Side-chain changes in a nanobody against a DUF1795 protein

A methionine on a helix lies at the heart of this site on the DUF1795 domain-containing protein from a Planctomycetaceae bacterium. Aromatic side chains from the starting nanobody gather around it, and the site extends across neighbouring strands and loops. All structures and outcomes here are computed predictions, not measurements, and real binding may differ.

Target sequence: MSSPFDLQKQTPPLIISAAFIPVMAPLDAGQLTDSMLSTEKQRAKVLEEKTVIVGGRLATRLLVEKESGDKTVHHLRLFSPNGEKLFVFQINAQPETLESFMPEVEAIIESIKFE

Starting nanobody: QVQLVESGGGLVQAGGSLRLSCAASGRTDDINIMGWFRQAQGKEREFVATIFWSSGGPYYTNSVKGRFTISRDDATNTVYLQMNSLKPEDTAIYYCAAEVNGNWFLFFQPRGYDYWGQGTQVTVSS

This is the structural model for those sequences.
């Protein structure tokens, strides 16, 4: 599968990435989502995990804190099943950078439309 | 820094089986996913299978479903690819790969991975 949705939007100093990931056996969309959530929580402190609405669809919103070398990094993720594909939105950033640009990030998230 | 070493390749008749191993060493605590890719002569490197490290959940390309099984051994930081019902079309160099930076949503593409092994040749004769 090629992904026409392999979109990367660079917002200085943040890089925002979004994609649709095909759901392939043996996993269904929920199981794929659970695997990705588990991967993000690996060696991480969960700061926020909740269900939100993105583009009219349910999404899991996850914010974790990880240590990368001597640095603290925040990972913000959205996972939203969309039929036989999984929508993924991601930002990795230092905590202060993500906090500074959170209003812009929230506006971008609110602007997401599916179909 | 992660080093990956593949083994287990070889020559096998159609219908036969092989088990590939990929041993990871170095800074393995950062690994998020590991996967297998293959490259047939004259073709681009293509996705075969990926395993999510924490959940162990597998993800396969369509042409190998039901025939190949990816698994892992946490104690030895080793990933396996059990290949059954092999076909001549499975002939390729098989590469192990690991992703450590957290940008793993491209796990089905070579560019989604940070470290690669040297490759092991699998040849399936008719």
């Amino acid at each position: 599968m090629s992904s026409p949705f392999d979109l990367q939007k660079q917002t200085p100093p943040l890089i925002i990435s979004a994609a649709f990931i095909p759901v392939m056996a043996p996993l269904d969309a929920g199981q794929l989502t659970d695997s990705m959530l588990s991967t993000e929580k690996q060696r991480a402190k969960v700061l926020e995990e909740k269900t939100v609405i993105v583009g009219g669809r349910l999404a899991t919103r996850l914010l974790v804190e990880k240590e990368s070398g001597d640095k603290t990094v925040h990972h913000l993720r959205l996972f939203s099943p969309n039929g036989e594909k999984l929508f993924v939105f991601q930002i990795n950033a230092q905590p202060e950078t993500l906090e500074s640009f959170m209003p812009e990030v929230e506006a971008i998230i609110e602007s997401i439309k599916f179909e | 820094q992660v080093q990956l070493v593949e083994s287990g390749g070889g020559l096998v008749q159609a219908g036969g089986s092989l088990r590939l191993s990929c041993a990871a060493s170095g800074r393995t605590d950062d690994i998020n996913i590991m996967g297998w890719f293959r490259q047939a002569q004259g073709k681009e490197r293509e996705f075969v299978a990926t395993i999510f490290w924490s959940s162990g959940g597998p993800y396969y390309t369509n042409s190998v479903k039901g025939r190949f099984t990816i698994s892992r051994d946490d104690a030895t930081n080793t990933v396996y690819l059990q290949m059954n019902s092999l076909k001549p079309e499975d002939t390729a160099i098989y590469y192990c790969a690991a992703e450590v930076n957290g940008n793993w949503f491209l796990f089905f593409q070579p560019r989604g991975y940070d470290y690669w092994g040297q490759g092991t040749q699998v040849t399936v004769s008719s």

Residues are numbered sequentially along each chain, not by an antibody scheme. Every change is in the nanobody, and each variant is compared with its parent, the best design up to that point.

1. I31M+F52K weakens the modelled interaction, and the starting design remains the parent. There, I31 in CDR1 makes a backbone hydrogen bond to target Q42, while F52 in CDR2 rests on the target helix at L32, S35 and M36. The variant cannot be placed reliably. A charge on this largely nonpolar patch is a plausible cause, but the two changes are not separated.

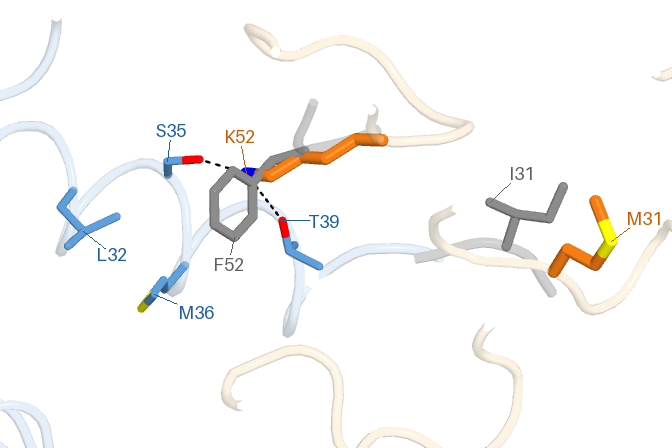
I31M+F52K near target L32, S35, M36 and T39, with old side chains in gray, new ones in orange and target residues in blue. Only one of the repeated predictions is pictured each time, with dashes for its possible hydrogen bonds; the text follows the consensus of the predictions, so the two can differ.

2. F105P strengthens the modelled interaction and is carried forward. In CDR3, F105 spreads over target strand residues S17, A19, V88 and Q90, whereas proline touches only Q90. Nearby, the backbone of nanobody G102 gains a hydrogen bond to target N92. The compact, rigid proline may help the loop settle against the strands.

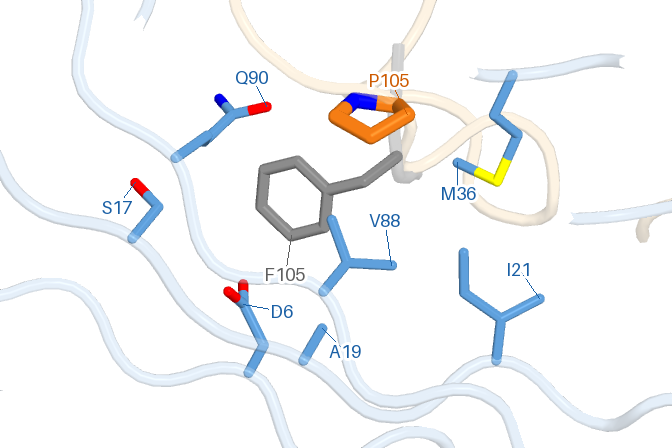
F105P beside target S17, A19, V88 and Q90.

3. With F52N, the modelled interaction gets much weaker, so the parent stays. The ring covers target L32, S35 and M36, and without it no dependable binding arrangement emerges. Asparagine is probably too small and polar for this surface.

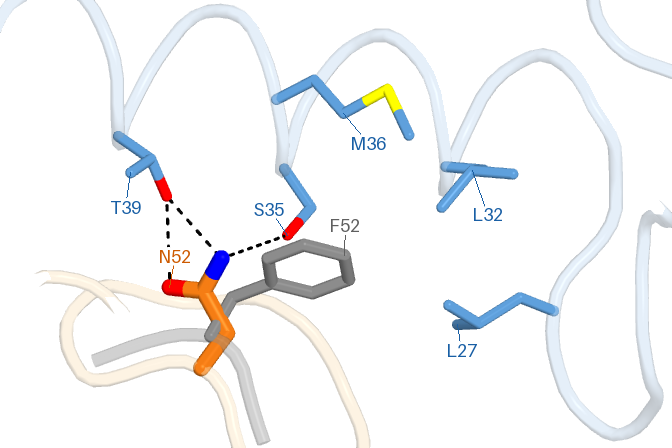
F52N with target L32, S35 and M36.

4. N32T gives a weaker modelled interaction and is dropped. Either side chain at this CDR1 position lies against target T39. CDR3 gains contacts with target Q90 and F79, but nanobody D30 loses its salt bridge to target R43, which may outweigh them.

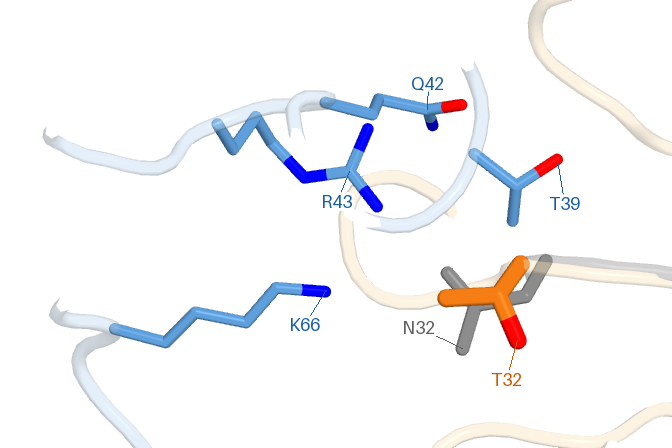
N32T near target T39, Q42 and R43.

5. N103W weakens the modelled interaction and is not kept. N103 in CDR3 hydrogen-bonds to target N92, while the tryptophan variant has no well-defined placement. A bulky ring may fit poorly where a small amide finds a polar partner.

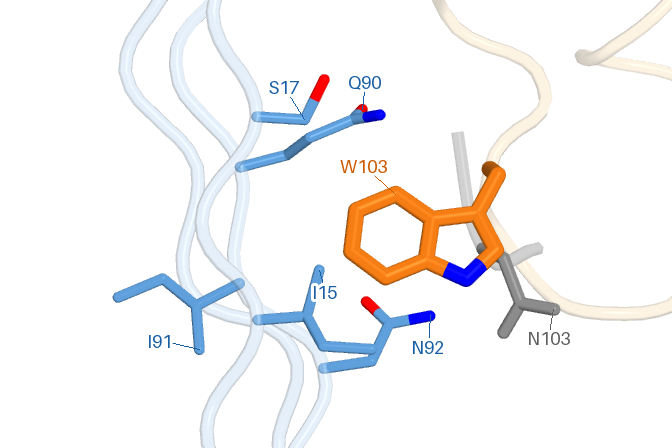
N103W beside target S17, Q90 and N92.

6. S54R+R111E makes the modelled interaction weaker, leaving the parent in place. S54 in CDR2 hydrogen-bonds to target S38 and to the backbone of S38 and T39. Arginine gives up these bonds, still touches target Q42 and brings its positive charge close to target R43. Position 111 in CDR3 makes no consistent contact in either form, so S54R is the likelier cause, though it is not tested alone.

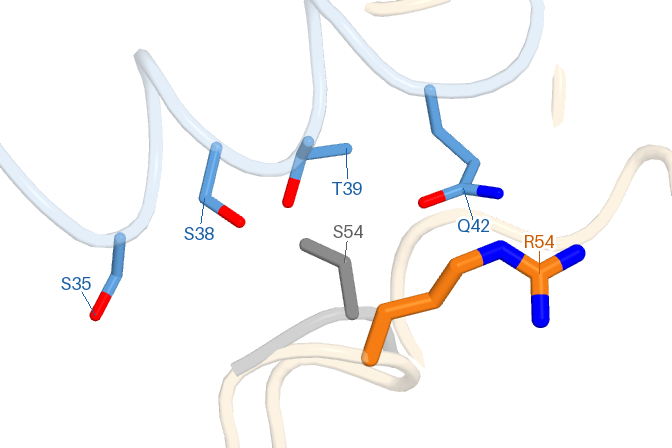
S54R with target S35, S38, T39 and Q42.

7. After Y59R, the modelled interaction is far weaker, and the change is discarded. Y59 in CDR2 lies among target I21, P22, M24 and L32 and hydrogen-bonds to the P22 backbone. The arginine variant yields no trustworthy complex, perhaps because a flexible, charged chain cannot replace a ring in these nonpolar surroundings.

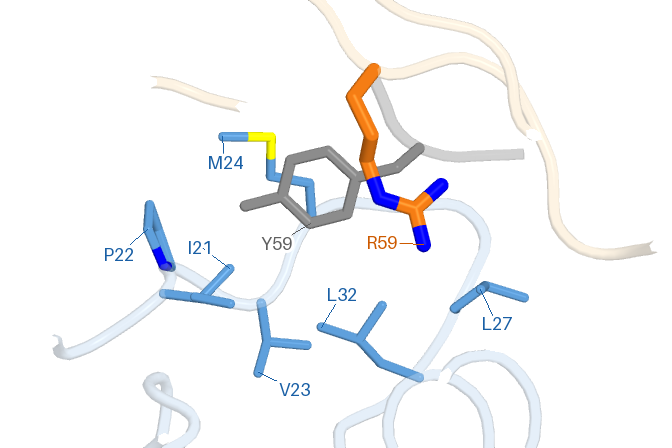
Y59R among target I21, P22, M24 and L32.

8. F52Q greatly weakens the modelled interaction, so F52 stays. Glutamine is longer than asparagine, yet the nanobody's placement is again uncertain. Every polar replacement tried here fares poorly, suggesting that target L32, S35 and M36 are better covered by a broad hydrophobic group.

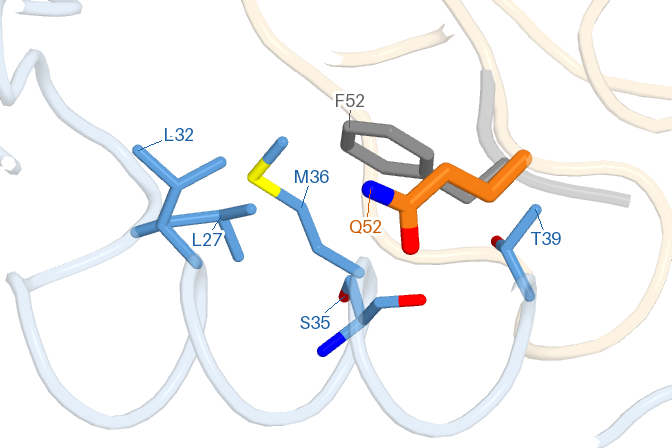
F52Q near target L32, S35 and M36, with the variant superimposed on the parent's pose.

9. F108R makes the modelled interaction stronger, and this variant becomes the parent. F108 in CDR3 leans on target I21, while arginine only grazes target F20. The nanobody shifts: its F52 trades target L32 for I21, its S54 reaches target S35, and its I31 backbone bond moves from target Q42 to R43. Nanobody D30 loses its salt bridge to R43. The benefit may come from this repositioning, since the arginine's own contact explains little.

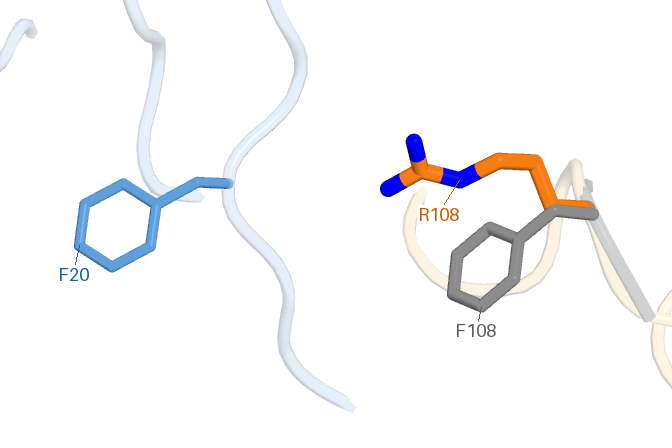
F108R beside target F20, with the old nanobody superimposed on the new pose.

10. With G57S+G102Y, the modelled interaction gets stronger, and both changes are kept. In CDR2, G57 hardly reaches target M24, but serine contacts target L27 and hydrogen-bonds to S35. In CDR3, G102 offers only a backbone bond to target R77. Tyrosine lies across target T39, E40, K66 and H75, hydrogen-bonding to K66 and, through its backbone, to Q90. The nanobody shifts again, returning F52 to target L32 and shedding some CDR1 bonds to target R43. Both side chains appear to fill unused space, and neither can be credited alone.

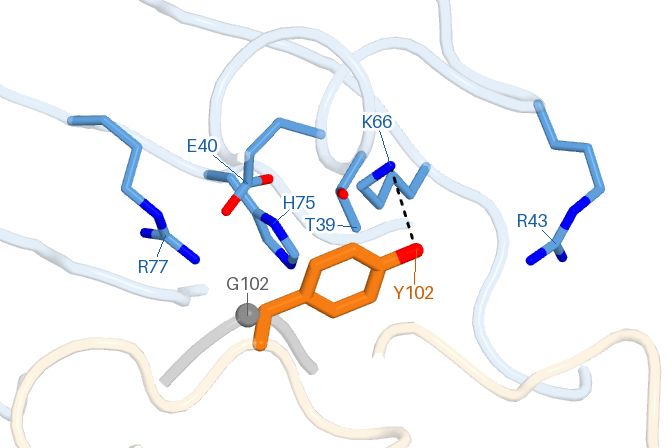
G102Y with target T39, E40, K66 and H75.

11. F107L produces a much stronger modelled interaction and passes into the parent. At this CDR3 position, phenylalanine touches target I21 and M36. Leucine keeps only I21, while nanobody P105 gains contact with target V88. A smaller hydrophobic side chain may let the loop sit closer to the strands, although the contacts alone hardly account for so large a gain.

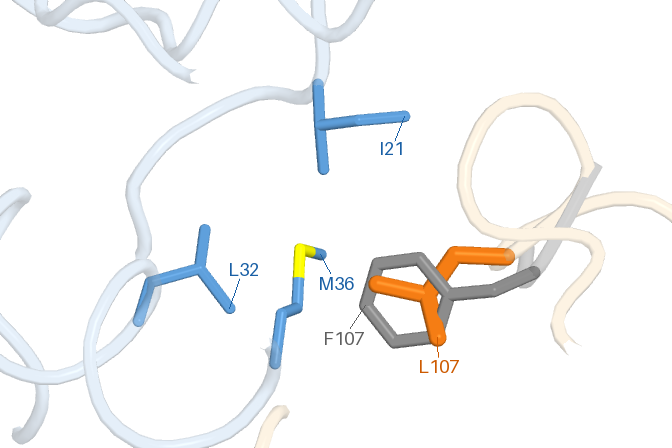
F107L near target I21, L32 and M36.

12. Y59F weakens the modelled interaction, so tyrosine is retained. Removing the hydroxyl removes the hydrogen bond to the target P22 backbone, and the ring keeps target M24 but leaves L32. Nanobody R108 gains target M24, while P105 and L107 lose target A18 and I21, respectively. Together with Y59R, this suggests that both ring and hydroxyl matter.

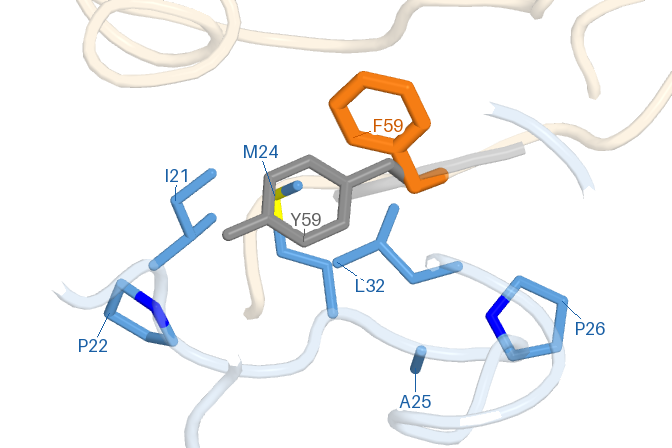
Y59F beside target P22, M24 and L32.

13. For D29L+R108G, the modelled interaction is weaker, and neither change is kept. Position 29 in CDR1 bonds to target R43 through its backbone with either side chain. Glycine loses the contact that R108 now makes with target P22. Nanobody N62 and P105 also lose target M24 and A18, although Y60 gains a backbone bond to target A25. The contacts point toward R108G without isolating it.

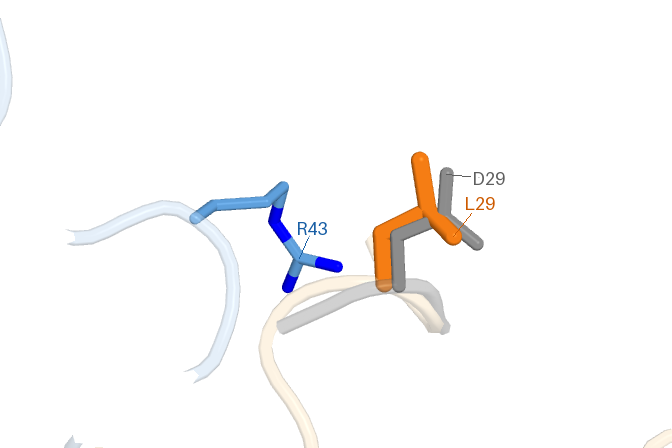
D29L next to target R43.

14. Y102I leaves the modelled interaction about the same, and the parent is retained. Isoleucine keeps target T39 and E40 but loses K66, H75 and the backbone bond to Q90. Nanobody N103 and W104 form their own bonds to Q90, and W104 reaches target V88, which may compensate.

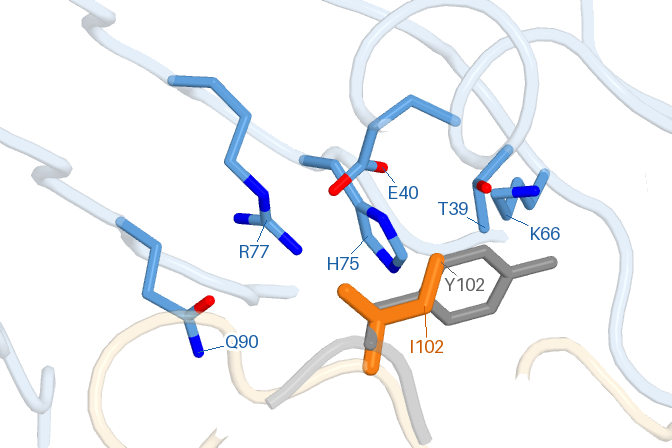
Y102I with target T39, E40, K66, H75 and Q90.

15. W104H sharply weakens the modelled interaction and is rejected. W104 in CDR3 spans target M36, T39 and F79 and hydrogen-bonds to E40. With histidine, no convincing complex is predicted. Histidine can also donate a hydrogen bond, but its smaller, more polar ring probably cannot bridge helix and strand in the same way.

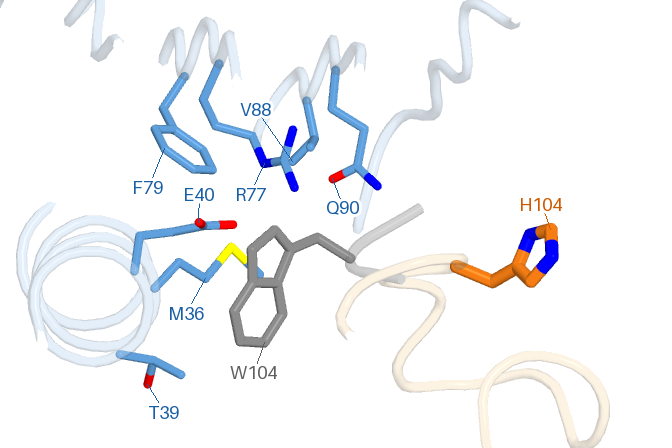
W104H near target M36, T39, E40 and F79, with the variant superimposed on the parent's pose.

16. R108K makes the modelled interaction far weaker, so arginine stays. Lysine preserves the positive charge and the contact with target P22, and it picks up target M24 as nanobody N62 loses it. These modest differences do not explain the size of the drop, but charge alone seems insufficient here.

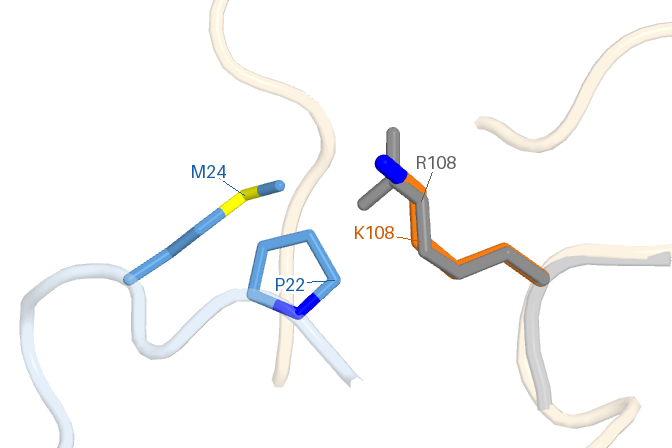
R108K beside target P22 and M24.

17. With N32Q, the modelled interaction gets weaker, and the parent stands. Both amides touch target T39, and nanobody W104 even gains a backbone bond to target Q90. The contacts offer no clear reason, but asparagine outperforms both replacements tried at this position.

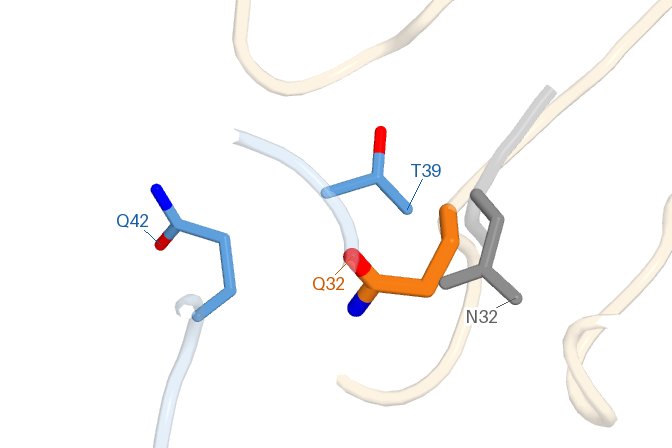
N32Q near target T39 and Q42.

The best design overall is variant 11, which carries G57S+G102Y+F105P+F107L+F108R. Its modelled interaction is much stronger than that of the starting nanobody, and its interface is predicted with confidence.

Final nanobody: QVQLVESGGGLVQAGGSLRLSCAASGRTDDINIMGWFRQAQGKEREFVATIFWSSGSPYYTNSVKGRFTISRDDATNTVYLQMNSLKPEDTAIYYCAAEVNYNWPLLRQPRGYDYWGQGTQVTVSS

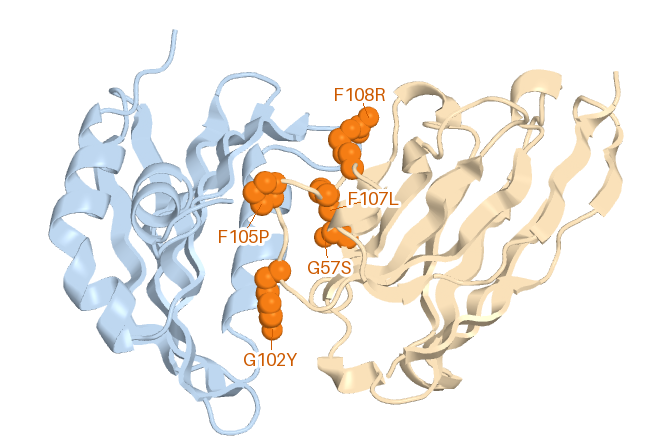
The whole final complex, with the target in pale blue, the nanobody in pale orange and the side chains that differ from the start as orange spheres.

Against this target, the predictions favor a binder built on aromatic anchors. F52 covers the target helix at L32, S35 and M36. Y59 rests on target M24 and L32 while its hydroxyl reaches the P22 backbone. W104 bridges target M36 and F79 and bonds to E40.

Around these anchors, the predictions favor small polar residues along the helix, with serines at binder positions 54, 55 and 57 and asparagine at 32. Toward the target strands, proline at binder position 105 and leucine at 107 do better than phenylalanine. Position 102 accepts tyrosine or isoleucine against target T39 and E40, while 108 prefers arginine among the residues tried.

The changes to avoid, by these predictions, are polar or charged replacements for the anchors, loss of the Y59 hydroxyl, tryptophan at 103, lysine at 108 and probably a long positive side chain at 54, close to target R43.